# Editing a minibinder against 8-oxo-dGTP diphosphatase

The target was 8-oxo-dGTP diphosphatase from a Magnetococcales bacterium.

Target sequence: MNRPVVVVAAAWIEDDAGRTLLSQRRPGDSFGMHWEFPGGKLLADETPEAALIRELQEELGITVEDPQPWSFVSHGYETFHLLMLVFHCTRFTGLPEAREVHRFGWFDLEEMTRLEFPPADLPLLSRMIKEKKGSRLGGNDGGWSPGF

Starting binder: MEEEEEDEEEEEEEREMIKQAADTVRTVSKTTSGEIAKRLIKILKRFPRSPLENFLEEILEQQ

Every complex described here was modeled, and every binding outcome is a prediction drawn from those models rather than a measurement.

## Round 1: P48→V

P48→V, in the binder's second helix, brought a predicted gain and became the running best. The starting design had no reliable placement on the target, whereas V48 now rested against F72 on a target strand. Valine restores the backbone NH that proline lacks and offers a small nonpolar surface to an aromatic ring; either could have helped.

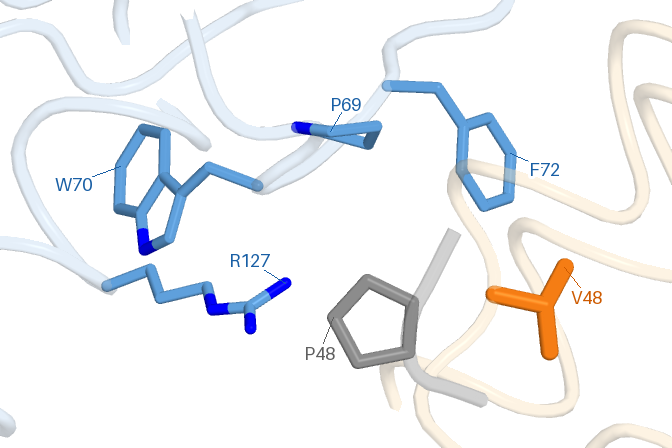
P48→V near target P69, W70, F72 and R127, with the old side chain gray, the new one orange and target residues blue. Here and below, any dashes link polar atoms that lie close in one sampled model; the text goes by what most predictions agree on, which may be fewer bonds.

## Round 2: V48→Y

V48→Y ranked lower and was dropped. Tyrosine held no consistent contact where valine had met target F72, and binder M17 and I18 also left that ring. Binder L40 picked up target V7, but the larger side chain apparently fitted poorly beside F72.

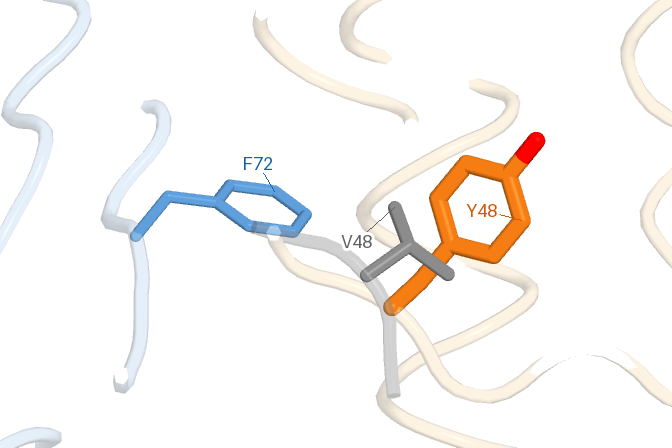
V48→Y beside target F72.

## Round 3: R46→K

R46→K, in the second helix, left the ranking about level, so arginine stayed. Both side chains formed a salt bridge with target E49, suggesting that either positive group could serve.

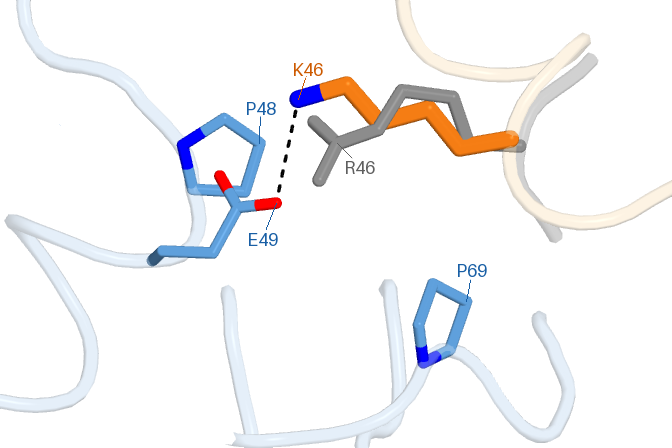
R46→K with target P48, E49 and P69.

## Round 4: R46→A

With R46→A, the design scored below the running best and was set aside. The salt bridge to target E49 disappeared, alanine only grazed target P69, and the binder moved. Together with the lysine result, this pointed to a need for a long, positive side chain.

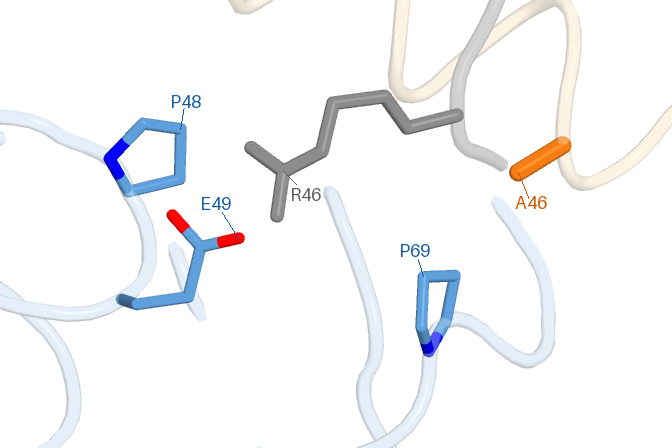
R46→A with target P48, E49 and P69.

## Round 5: M17→L + T31→S

M17→L + T31→S, both in the first helix, made little predicted difference and were not kept. Methionine had reached target F72, V73, S74 and P123, while leucine retained only F72. Serine merely brushed target N2, which threonine had leaned against. The surrendered contacts seemed to matter little.

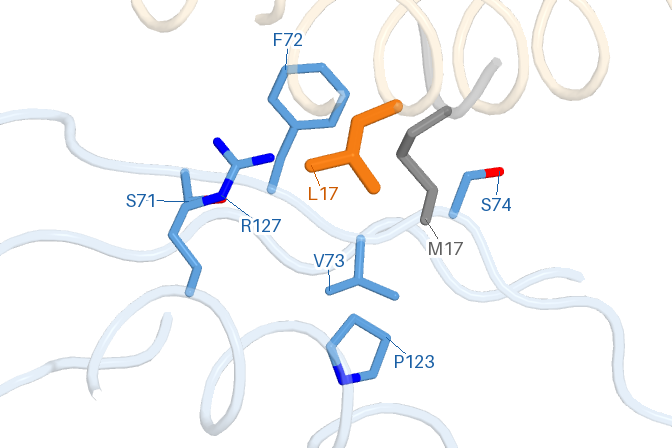
M17→L near target F72, V73, S74 and P123.

## Round 6: R39→F + R49→K

R39→F + R49→K, in the second helix, produced a predicted loss, and neither was retained. Binder R39 had hydrogen-bonded to the backbone of target E46, and binder R49 had lain against target R127. The variant could not be placed reliably. Phenylalanine's side chain cannot make that hydrogen bond, a plausible cause, though the paired edits left the blame uncertain.

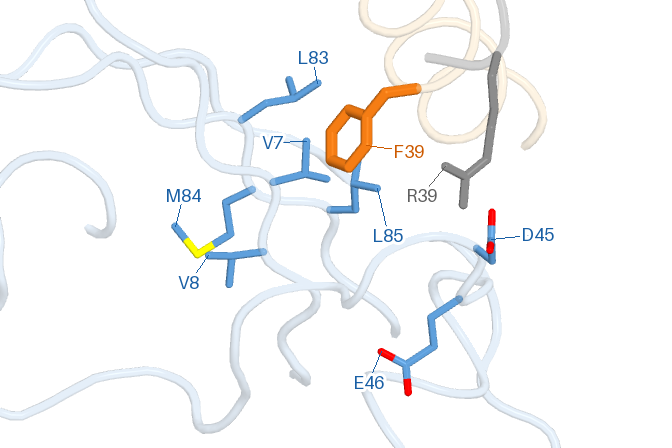
R39→F near target D45, E46 and L85, with the variant overlaid on the earlier design's pose.

## Round 7: E13→R

E13→R, in the first helix, scored about level with the running best, which stood. Glutamate's salt bridge to target K130 gave way to a glancing contact. The binder also resettled, bringing its Q20 to target F72 and its T24 from target V5 to S74 and L83. These contacts may have offset the lost charge pair.

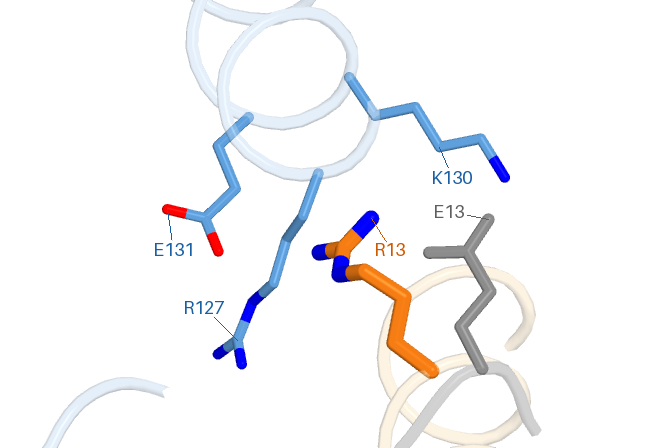
E13→R near target R127, K130 and E131, with the old binder overlaid on the new pose.

## Round 8: R49→A

The ranking hardly moved with R49→A, and it was not adopted. Alanine made no lasting contact, removing both the packing against target R127 and the closeness of like charges. Those effects may have cancelled. Since R49 appeared dispensable, suspicion for round 6 leaned toward R39→F.

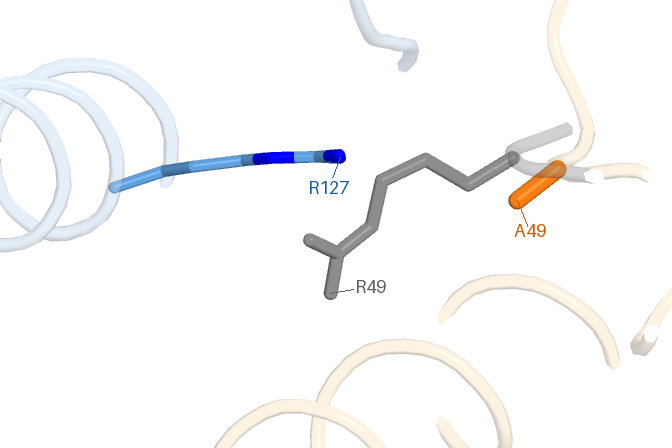
R49→A opposite target R127.

## Round 9: T31→N

T31→N ranked higher and became the running best. Threonine had touched target N2; asparagine lay against target R3 and hydrogen-bonded to its backbone. Its longer reach and amide group plausibly suited this loop. The binder shifted too: its M17 and I18 left target F72, while its Q20, T24 and T27 met target F72, S74 and H81, respectively.

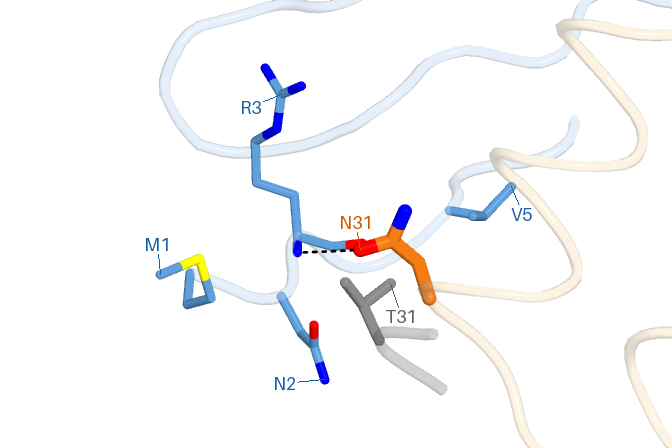
T31→N near target N2, R3 and V5, with the old binder overlaid on the new pose.

## Round 10: I43→H + P51→A

I43→H + P51→A, both in the second helix, scored above the running best and were carried forward. Histidine kept isoleucine's contact with target P48 but exchanged L85 for T47. Alanine settled against target P69 and W70, where proline had made no stable contact. Binder F47 also reached target F72, and binder Q20 hydrogen-bonded to its backbone. Removing a proline may have let the helix sit closer, but neither edit was tested alone.

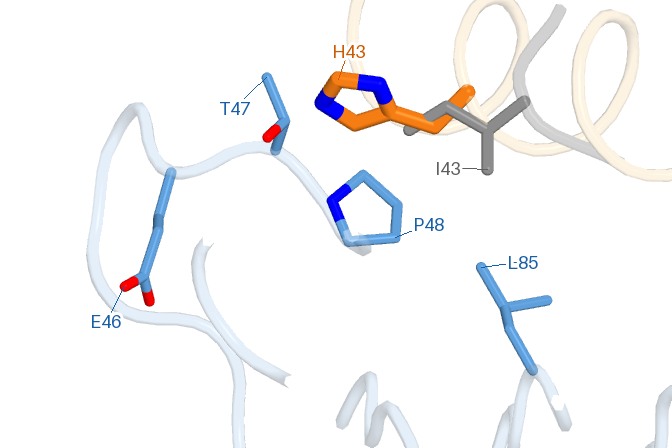
I43→H with target E46, T47, P48 and L85.

## Round 11: V28→E + N31→Y + H43→L

A large predicted loss followed V28→E + N31→Y + H43→L, and all were discarded. Glutamate pressed a charged side chain against nonpolar target V5, which valine had only skimmed. Tyrosine moved the position 31 contact from target R3 to N2, and leucine traded target T47 for L85. As the binder shifted, its Q20 lost target F72 and its T24 stopped resting against S74. No single edit could be blamed.

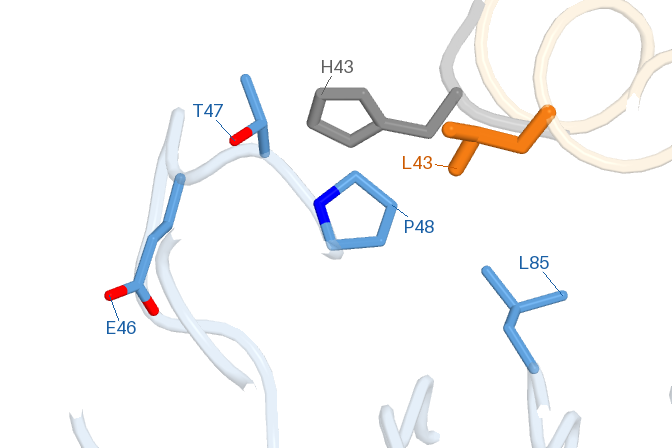
H43→L with target E46, T47, P48 and L85.

## Round 12: K30→Q

K30→Q, in the first helix, ranked lower, so lysine remained. Lysine had no regular partner and glutamine only brushed target N2, which explained little. The cost may have arisen elsewhere: binder Q20 lost its hydrogen bond to the target F72 backbone, and binder T24 lost its bond to S74.

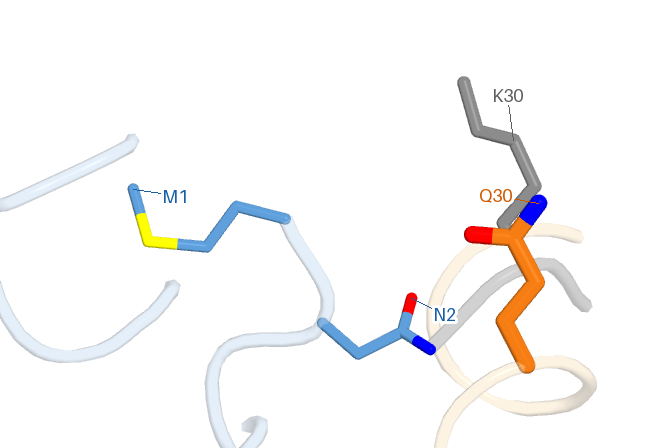
K30→Q near target M1 and N2.

## Round 13: M17→E + K30→R

M17→E + K30→R scored far below the running best and were rejected. Glutamate formed a salt bridge with target R127 but gave up methionine's contact with F72, while arginine scarcely reached target N2. A charge near the aromatic ring may have been costly, although the effect of K30→R was not separated. A new salt bridge evidently did not guarantee a predicted gain.

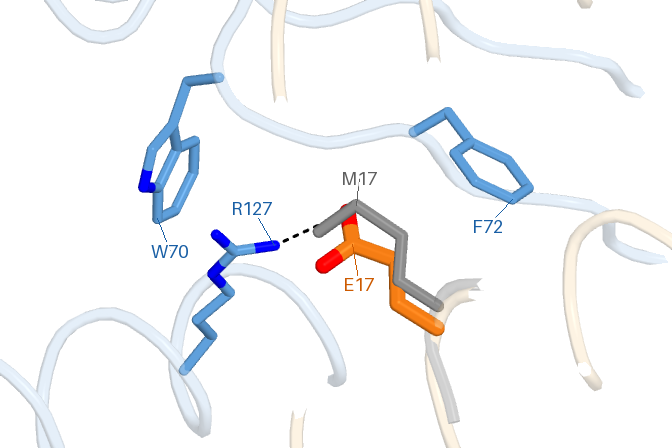
M17→E with target W70, F72 and R127.

## Round 14: V48→F

V48→F caused a large predicted loss, and valine stayed. Phenylalanine still touched target F72, but binder A21 lost that ring, Q20 lost its hydrogen bond to the F72 backbone, and T24 left target L83. As with tyrosine, a bulky residue here seemed to crowd the first helix away from its contacts.

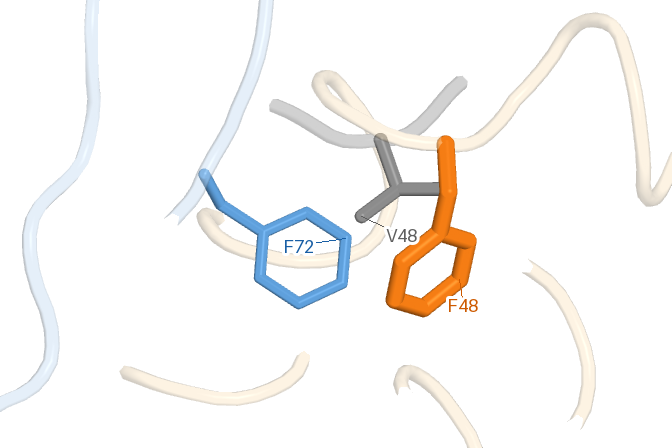
V48→F beside target F72.

## Round 15: E6→F

E6→F, in a loop near the binder's N terminus, ranked higher and became the running best. Neither residue touched the target consistently. Binder N31 gained target N2, while binder Q20 lost its hydrogen bond to the target F72 backbone. The contacts did not explain the predicted gain.

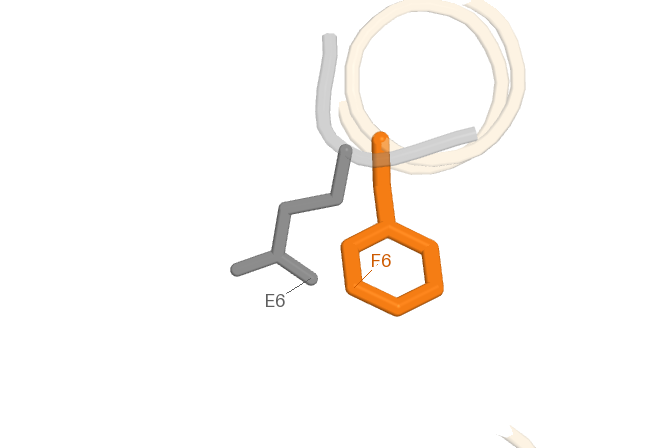
E6→F, with no target residue close enough to be drawn.

## Round 16: N54→R

N54→R, in the second helix, gave no clear predicted change and was not kept. Asparagine had hydrogen-bonded to target Q68 and the P69 backbone. Arginine instead lay against target W70 and formed a salt bridge with E131, and the binder repositioned. The two sets of polar contacts appeared roughly equivalent.

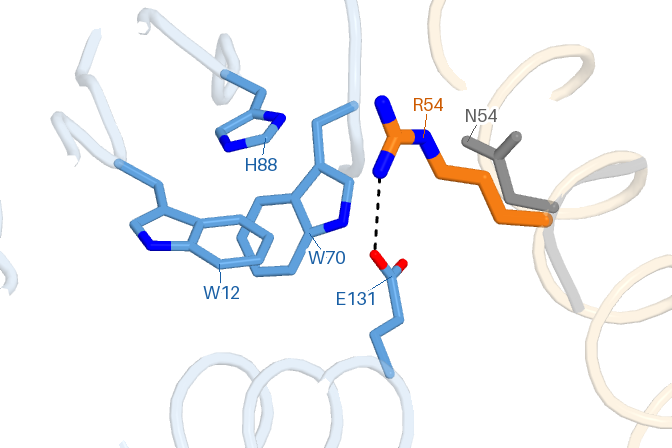
N54→R near target W70 and E131, with the old binder overlaid on the new pose.

## Round 17: E14→L + Q20→L + T27→V

E14→L + Q20→L + T27→V, all in the first helix, yielded a predicted gain and formed the new running best. Position 14 remained without a stable partner. L20 kept glutamine's contact with target F72 and added S74, while V27 met target H81 as threonine had. With a shift of the binder, its S50 hydrogen-bonded to the target P69 backbone. Nonpolar side chains may have suited the two rings better, but the credit belonged to the group.

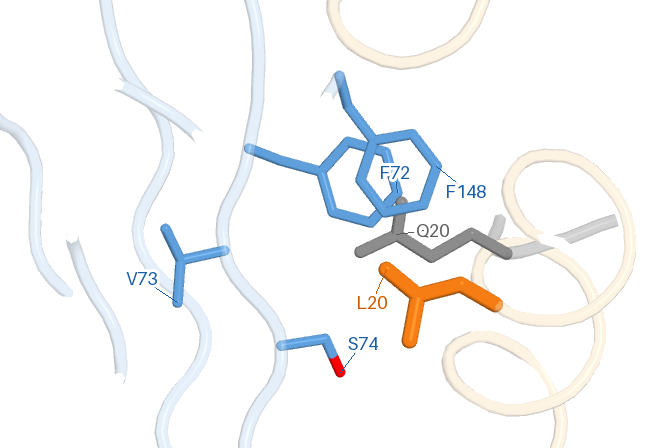
Q20→L near target F72, V73 and S74.

## Round 18: D23→Y

D23→Y, in the first helix, scored below the running best and was dropped. Tyrosine reached target H81, whereas aspartate had no steady partner. However, the binder moved: its V48 left target F72, and its A51 lost a backbone hydrogen bond with W70. The added contact apparently came at the second helix's expense.

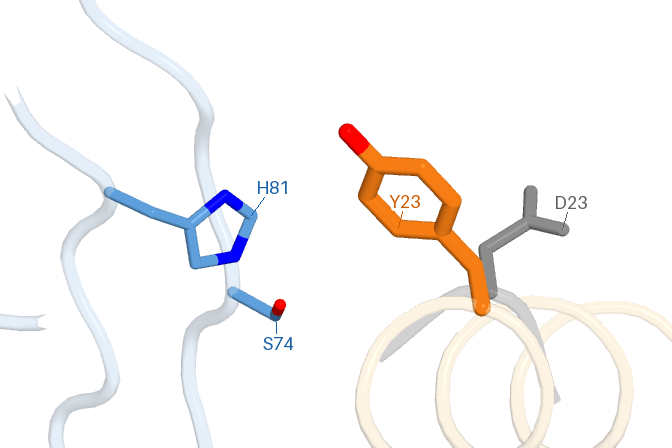
D23→Y with target S74 and H81.

## What the predictions favor at this target

The round 17 design was the best overall, ranking far higher than the start, with a confidently modeled interface. It carried E6→F + E14→L + Q20→L + T27→V + T31→N + I43→H + P48→V + P51→A.

Final binder: MEEEEFDEEEEEELREMIKLAADTVRVVSKNTSGEIAKRLIKHLKRFVRSALENFLEEILEQQ

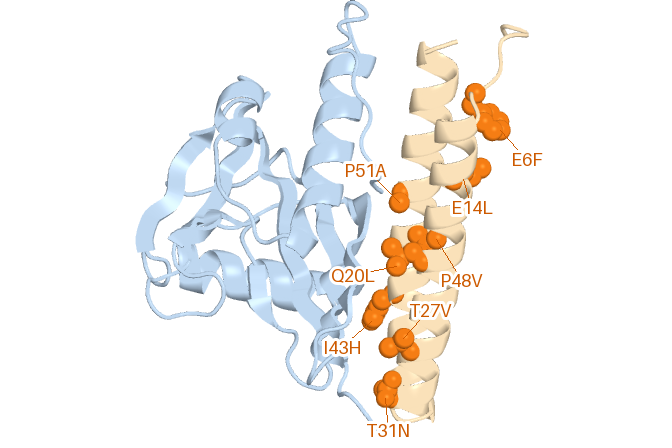
The final complex, with the target pale blue, the binder pale orange and side chains that differ from the start as orange spheres.

The predictions favored a nonpolar core around target F72, supplied by binder L20, L44 and a compact V48. Binder F47 spread across target P69, S71 and L85 through F87, while L40 covered target V7 and V27 met H81. A small, non-proline residue at binder position 51 accompanied a backbone hydrogen bond to target W70.

Polar contacts surrounded this core. The models favored asparagine at binder position 31 for the target R3 backbone, and arginine or lysine at 46 for target E49. Binder T24 and S50 offered hydrogen bonds to target S74 and the P69 backbone, and H43 rested against target P48. Binder positions 13, 49 and 54 tolerated the single edits tried.

The predictions disfavored aromatic residues at binder position 48, alanine at 46, tyrosine at 23 and glutamine at 30. Glutamate at 17 or 28 and phenylalanine at 39 were also suspect, though seen only alongside other edits. Above all, the models favored keeping both helices seated around target F72 over adding an isolated contact.